Side-chain swaps in a minibinder against molybdopterin synthase

The starting design was a 66-residue minibinder modelled against the catalytic subunit of molybdopterin synthase from Pseudomonadota. No structure or affinity here was measured; the complexes and the binding outcomes are all predictions.

Target: MAVRVQSEDFDAGAEIARLRQGDPKVGAVAAFIGVARDVNDGAAVATLSLEYYPGMTEKALEGIVAEARSRWRLIDVLVVHRVGELKPTDQIVLVAVTSEHRGDAFAACEFLMDYLKTRAPFWKKEATTGGERWVEARGSDDRAASRWNSDGSGERNAEGQNTAPEQTRKTHVG

Starting design: QELVRRFIYEEPEGLIAELEVFREDGKLRGSLFFANRRRKRRFEVESKPVASLDEAREFLREWAER

Modelled complex:
């Protein structure tokens, strides 16, 4: 199963190893682990709570995986996303991709994360010193996802969409 | 582009699936959103061309049943 949504923690190392194990065609593995931080938008965060739309969130994630597979030649894809209460340092999400060559793996991994943040229904509530708040959509996330549009201004190839190479700017530091 | 129709399917606990049908250049497009009344944020989970409002309604039904 390419997609799991669960409250339990996961063993990222074991999952990554399993994805390439026994498959001699795999030449690259790319993975991203999202981790809960103690600060969001300048506010200290003590805990966060993730809610989802059971059945439908998984289906949305599967659609995102299918889109990645339509754009790049991938061998295997795994998305594991946690829900429920999390604390700073907890793992939130693992995205892992295998492919013959590293360009496909890197591009697909970045694409999956960009789309996940904007197209997968996860509602996040943060407990801060100012009380609890539901996290809203961010313009930076929308811009990151828009880099992958087929008519996207980047015209960049798959490893690039690089309309905004990740290292160029955190565009919201002003 | 012009909003032609909005279909809404709401489950207990405030989970909402919304399909908005837009017309652009004479063609219809359905955009499916999942929302929660209490959380303010909605997510566009799929968008595709549809030939008619009946096709749009089927698009929503397929998501709601799976």
């Amino acid at each position: 199963m390419a997609v799991r949504v669960q409250s339990e923690d996961f063993d990222a190392g074991a999952e990554i190893a399993r994805l390439r194990q026994g498959d001699p065609k795999v030449g690259a593995v790319a993975a991203f682990i999202g981790v809960a931080r103690d600060v969001n938008d300048g506010a200290a965060v003590a805990t966060l709570s993730l809610e989802y739309y059971p059945g439908m969130t998984e289906k949305a994630l599967e659609g995102i995986v299918a889109e990645a597979r339509s754009r790049w030649r991938l061998i295997d894809v795994l998305v594991v996303h946690r829900v429920g209460e999390l604390k700073p340092t907890d793992q939130i999400v693992l995205v892992a991709v295998t492919s013959e060559h590293r360009g496909d793996a890197f591009a697909a991994c970045e694409f999956l994360m960009d789309y996940l943040k904007t197209r997968a229904p996860f509602w996040k509530k943060e407990a801060t010193t100012g009380g609890e708040r539901w996290v809203e959509a961010r313009g930076s996330d929308d811009r990151a996802a828009s880099r992958w549009n087929s008519d996207g201004s980047g015209e960049r190839n798959a490893e690039g969409q690089n309309t905004a190479p990740e290292q160029t700017r955190k565009t919201h530091v002003g | 582009q012009e909003l032609v129709r909005r279909f809404i399917y709401e489950e207990p606990e405030g989970l909402i699936a919304e399909l908005e049908v837009f017309r652009e250049d004479g063609k219809l497009r359905g955009s499916l959103f999942f929302a929660n009344r209490r959380r303010k944020r909605r997510f566009e989970v799929e968008s595709k061309p549809v030939a008619s409002l009946d096709e749009a309604r089927e698009f929503l039904r397929e998501w709601a049943e799976r």

The binder laid its strands across target Y53, M56, P121 and W123. Its E11 and L15 met target Y53, while F34, N36, F43 and V45 covered a largely nonpolar surface. A binder loop carrying R39 and R41 reached target E51, W134 and A137, and the helix bearing E62 and W63 rested by target K59 and A60. Each design below was made from, and compared with, the best one so far, called the parent.

Design 1, F34->W, was disfavored by the calculation. In the third strand, phenylalanine had rested against target Y53, M56 and P121. With tryptophan the binder could not be placed reliably, perhaps because the larger ring did not fit among them.

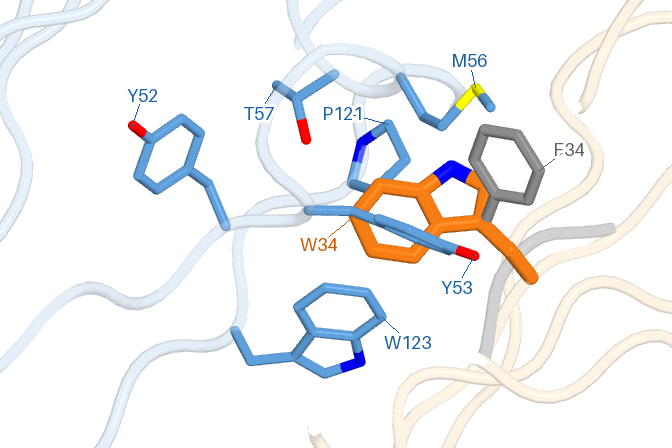
F34->W on the parent's pose near target Y53, M56 and P121, with the old side chain gray, the new one orange and target residues blue. In every panel, a dashed line is a polar contact in that particular model; the text follows the consensus of the predictions, so the two can differ.

Design 2, F34->H, was predicted to weaken binding, and it too lacked a dependable placement. Histidine is no bulkier than phenylalanine, so its polarity was the likelier problem beside target M56 and P121.

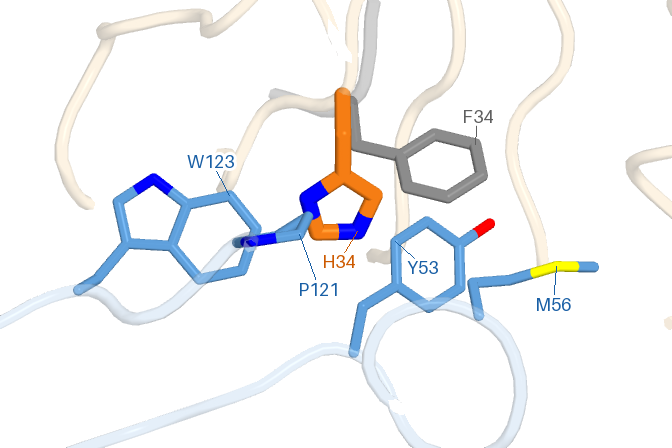
F34->H on the parent's pose, with target Y53, M56, P121 and W123.

With R39->M in design 3, the modelled interaction got weaker. The loop arginine had formed a salt bridge with target E51 while lying against target W123 and W134. Methionine is long but uncharged, and the missing charge may explain why the binding geometry became uncertain.

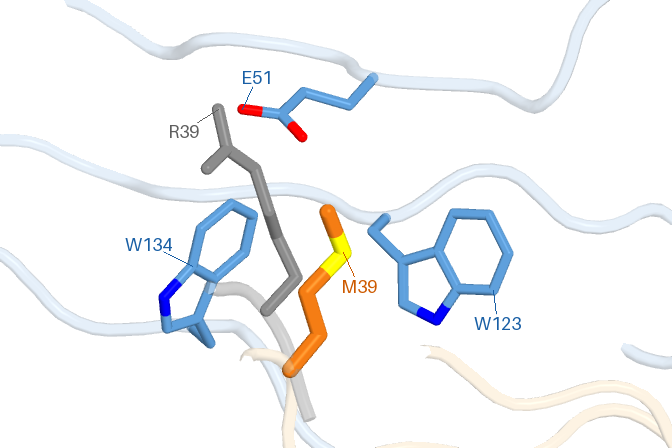
R39->M beside target E51, W123 and W134.

Design 4, L15->Y, was expected to be a stronger binder. In the second strand, leucine had touched target Y53 and W123. Tyrosine instead lay along target Y52, Y53 and P54 and hydrogen-bonded to the Y52 backbone. A broad ring tipped with a hydroxyl seemed to suit this loop, and the design became the parent.

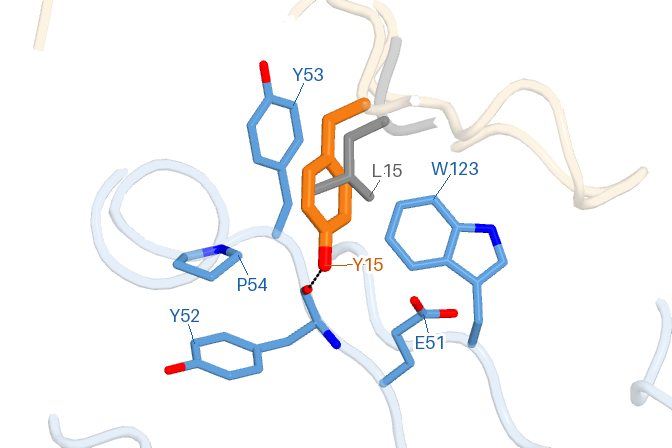
L15->Y with target Y52, Y53, P54 and W123.

Y15->A, design 5, was predicted to weaken binding. Alanine reached only target Y53, giving up the hydrogen bond and the rest of the loop. Binder F34 gained contact with target W123, but E11 and W63 lost packing against target Y53 and A60. A methyl group was apparently too short here, and tyrosine stayed.

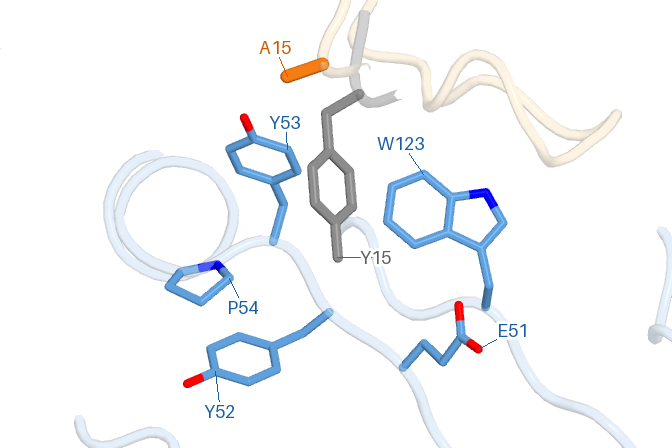
Y15->A beside target Y52, Y53 and P54.

Design 6 combined R39->I + K40->L + R66->H and was disfavored by the calculation. Isoleucine kept contact with target W123 and W134 but lost the E51 salt bridge, which binder R38 took up. Leucine found no lasting partner where lysine had grazed target E136. At the binder's C-terminus, histidine met target M56, replacing an arginine close to the like-charged target K59. No single swap could be blamed, and none was kept.

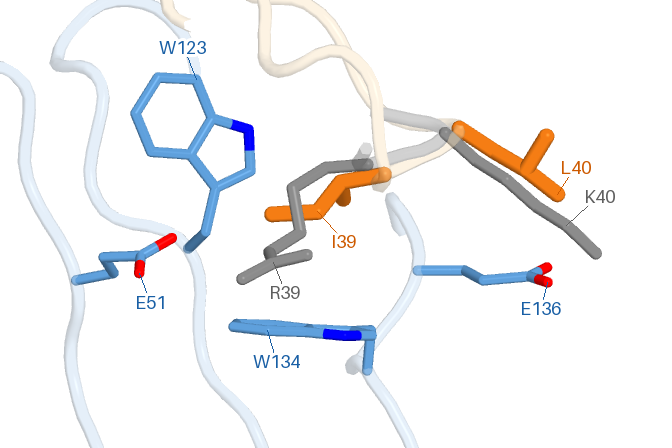
R39->I + K40->L with target E51, W123, W134 and E136.

Design 7, E44->R, left predicted binding about the same. This fourth-strand glutamate had only brushed target T118 and R119. Arginine formed a salt bridge with target E155 and a hydrogen bond to the R156 backbone, outside the main site. Exposed polar pairs often gain little over contact with water, which may have applied here. The parent was retained.

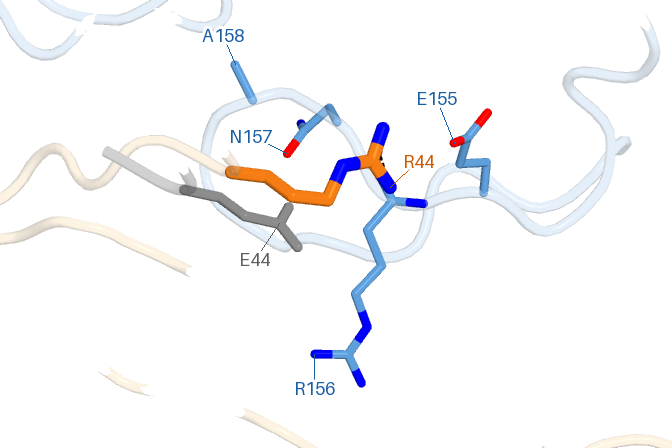
E44->R near target E155 and R156.

For K40->P, design 8, the modelled interaction got stronger. Where lysine had skimmed target E136, proline sat against target W134 and its backbone hydrogen-bonded to target W123. Binder R41 also gained contact with target E136, though Y15 lost its packing against target Y52. Proline restricts the backbone and may have held the loop in a useful shape. This became the parent.

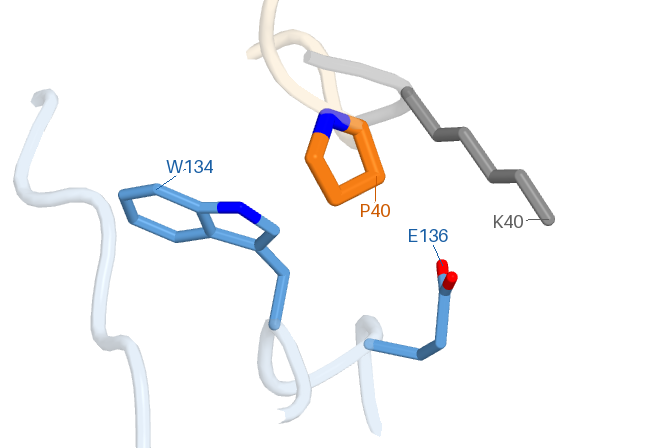
K40->P beside target W134 and E136.

Design 9, P40->G, was expected to be a weaker binder. Glycine held neither of proline's contacts, with target W123 or W134, and binder R41 slipped from target E136. The result was consistent with a benefit from the ring's rigidity, its surface or both, so proline remained.

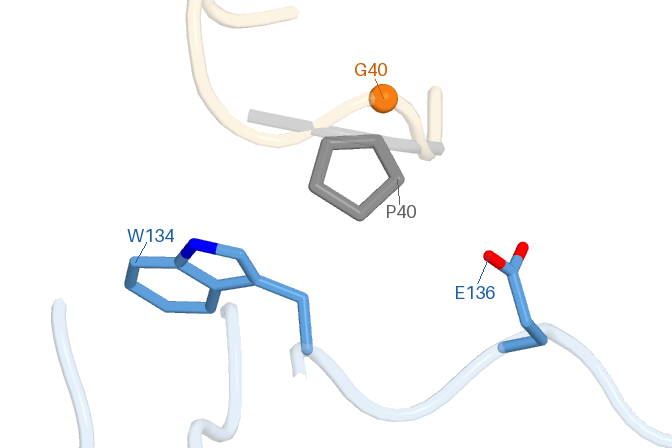
P40->G beside target W134 and E136.

A64->G in design 10 made no real difference to the modelled interaction. Both versions of this helix position made only glancing contact with target M56, suggesting that the methyl group contributed little. Binder P40 picked up target E136, but the swap was not adopted.

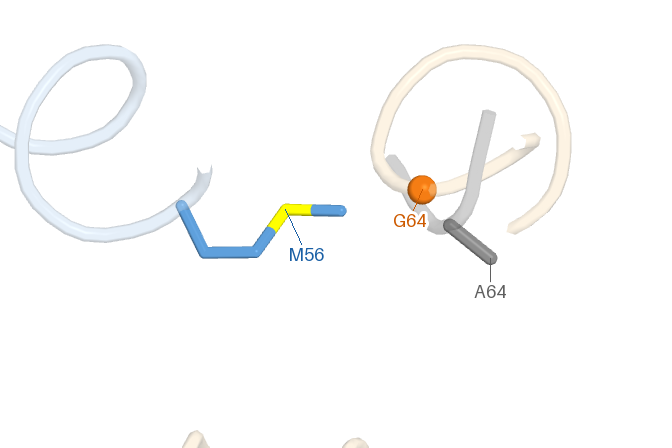
A64->G near target M56.

Design 11, F43->R, was strongly disfavored by the calculation. From the fourth strand, phenylalanine had covered target A120, P121, F122 and W123. Arginine left no trustworthy arrangement of the complex, plausibly because it brought a charge onto a nonpolar patch.

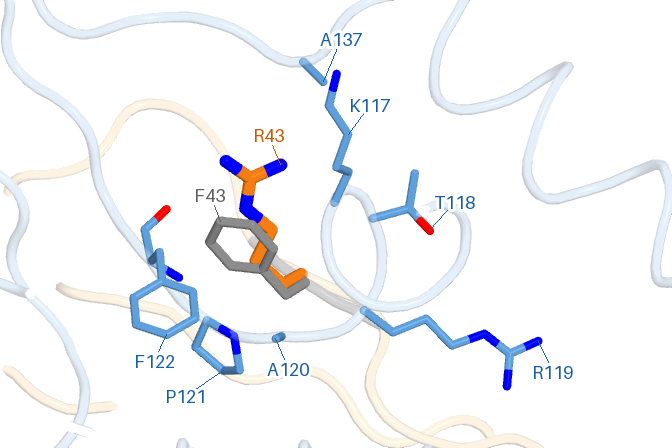
F43->R on the parent's pose, with target R119, A120, P121 and F122.

Design 12, N36->I, was expected to bind about as well as the parent. Asparagine in the third strand had touched target W123; isoleucine added target Y53, and the binder shifted. Binder E44 gained a salt bridge with target R119 and Y15 met target M56, but Y15 lost its hydrogen bond to target Y52 and its contact with P54. Gains and losses may have cancelled, and asparagine stayed.

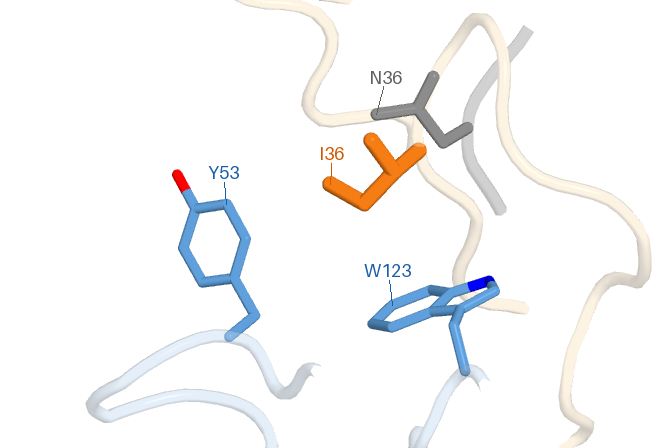
N36->I with target Y53 and W123, the old binder laid onto the new pose.

R41->G, design 13, was predicted to weaken binding. The loop arginine had lain against target E136 and A137, with a backbone hydrogen bond to target W123. Glycine merely grazed W123. Since even the backbone bond disappeared, the swap probably loosened the loop as well as removing surface.

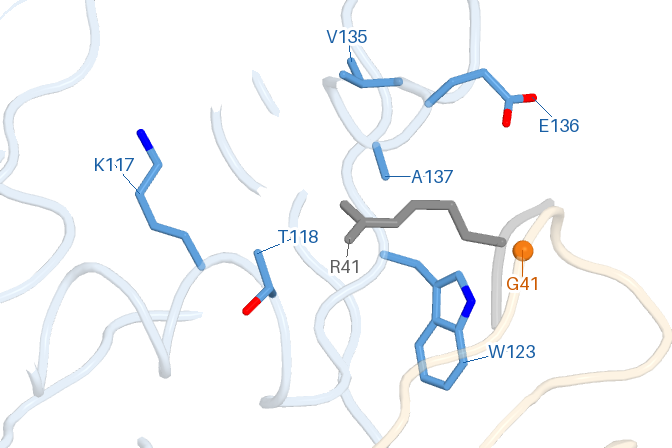
R41->G with target W123, E136 and A137.

In design 14, Y15->N + R41->F + F43->L, the modelled interaction got much weaker. The binder shifted, and asparagine kept only target Y53, losing P54 and the bond to Y52. F41 preserved the backbone bond to target W123 but traded E136 and A137 for W123, W134 and V135. L43 retained target P121, F122 and W123 but not A120. Binder E11 and P40 lost their hydrogen bonds too. The cost could not be divided among the swaps, and all were dropped.

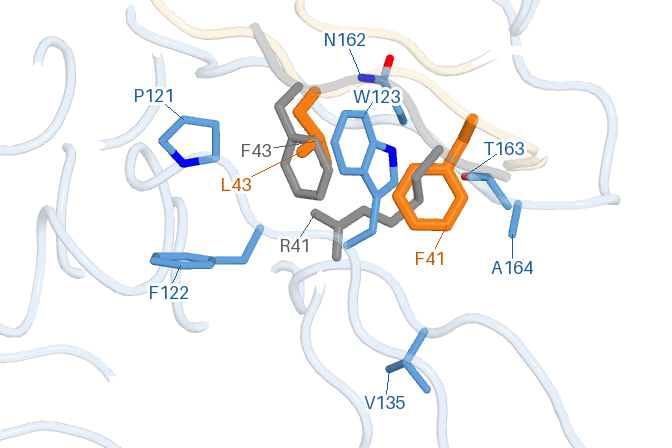
R41->F + F43->L with target P121, F122, W123 and V135, the old binder laid onto the new pose.

Design 15, F43->G, was expected to be a far weaker binder. Without the ring over target A120 through W123, the model did not settle on a convincing complex. Glycine adds no charge, so this result and the arginine one together pointed to a need for nonpolar bulk.

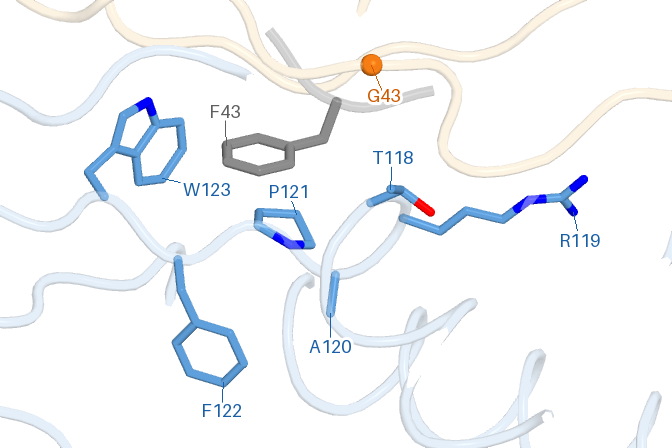
F43->G on the parent's pose, with target A120, P121, F122 and W123.

Design 16, F34->L + R39->F + R66->S, was favored by the calculation. Leucine kept the same partners as phenylalanine, target Y53, M56 and P121. F39 lay against target E51, W123 and W134 without a salt bridge, while binder R38 paired with E51 and N36 hydrogen-bonded to it. Serine gave up a backbone hydrogen bond to target K59 but removed a positive charge near that lysine. Binder P40 lost its bond to target W123. These mixed changes did not single out a cause, and all three swaps entered the new parent.

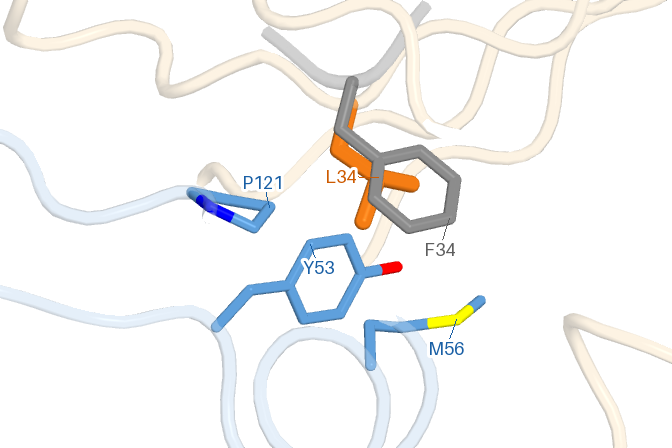
F34->L with target Y53, M56 and P121.

Design 17, F39->R, was predicted to strengthen binding and became the parent. Arginine restored the salt bridge with target E51 while still lying against W123 and W134. Binder N36 and R38 released E51, P40 regained its bond to target W123, and both P40 and R41 touched target E136. Since arginine outdid phenylalanine here, the preceding gain probably came from F34->L, R66->S or both.

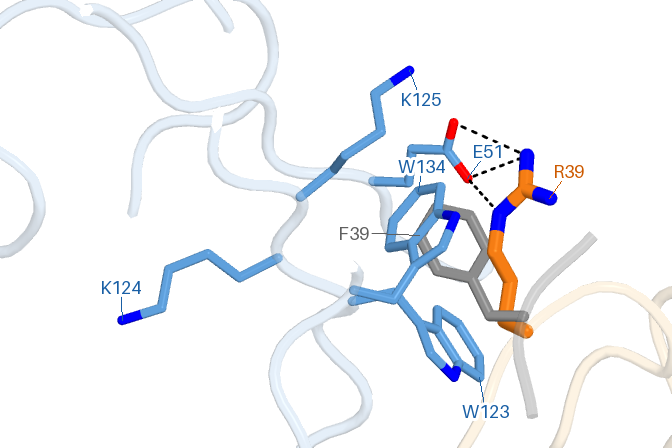
F39->R with target E51, W123 and W134.

Design 17 was the best overall, carrying L15->Y + F34->L + K40->P + R66->S relative to the start. It was expected to be a far stronger binder than the starting design, and its interface was modelled with confidence.

Final design: QELVRRFIYEEPEGYIAELEVFREDGKLRGSLFLANRRRPRRFEVESKPVASLDEAREFLREWAES

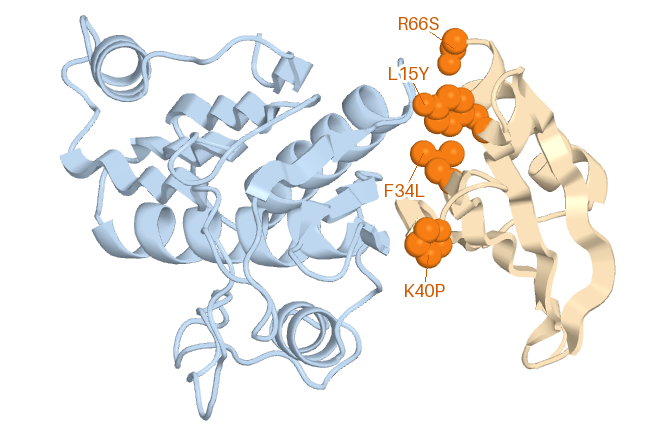
The final complex, with the target pale blue, the binder pale orange and side chains that differ from the start as orange spheres.

For this target, the predictions favored a nonpolar center bordered by well-placed polar groups. The center needed phenylalanine at binder position 43, over target P121 and W123, and a medium-sized nonpolar side chain, leucine or phenylalanine, at 34, against target Y53, M56 and P121. Tyrosine at 15 supplied both a ring and a hydrogen bond for the target's Y52 to P54 loop. In the binder loop, the preference was for arginine at 39, spanning target E51, W123 and W134, a rigid proline at 40, and arginine at 41 beside target E136 and A137. Binder E11, V45, E62 and W63 completed the interface but were never varied.

The calculations argued against tryptophan or histidine at binder position 34, arginine or glycine at 43, alanine at 15, an uncharged side chain at 39, and glycine at 40 or 41. Extra contacts alone were no guarantee of a predicted gain, whether they lay outside the main site, as with R44, or came with losses elsewhere, as with I36.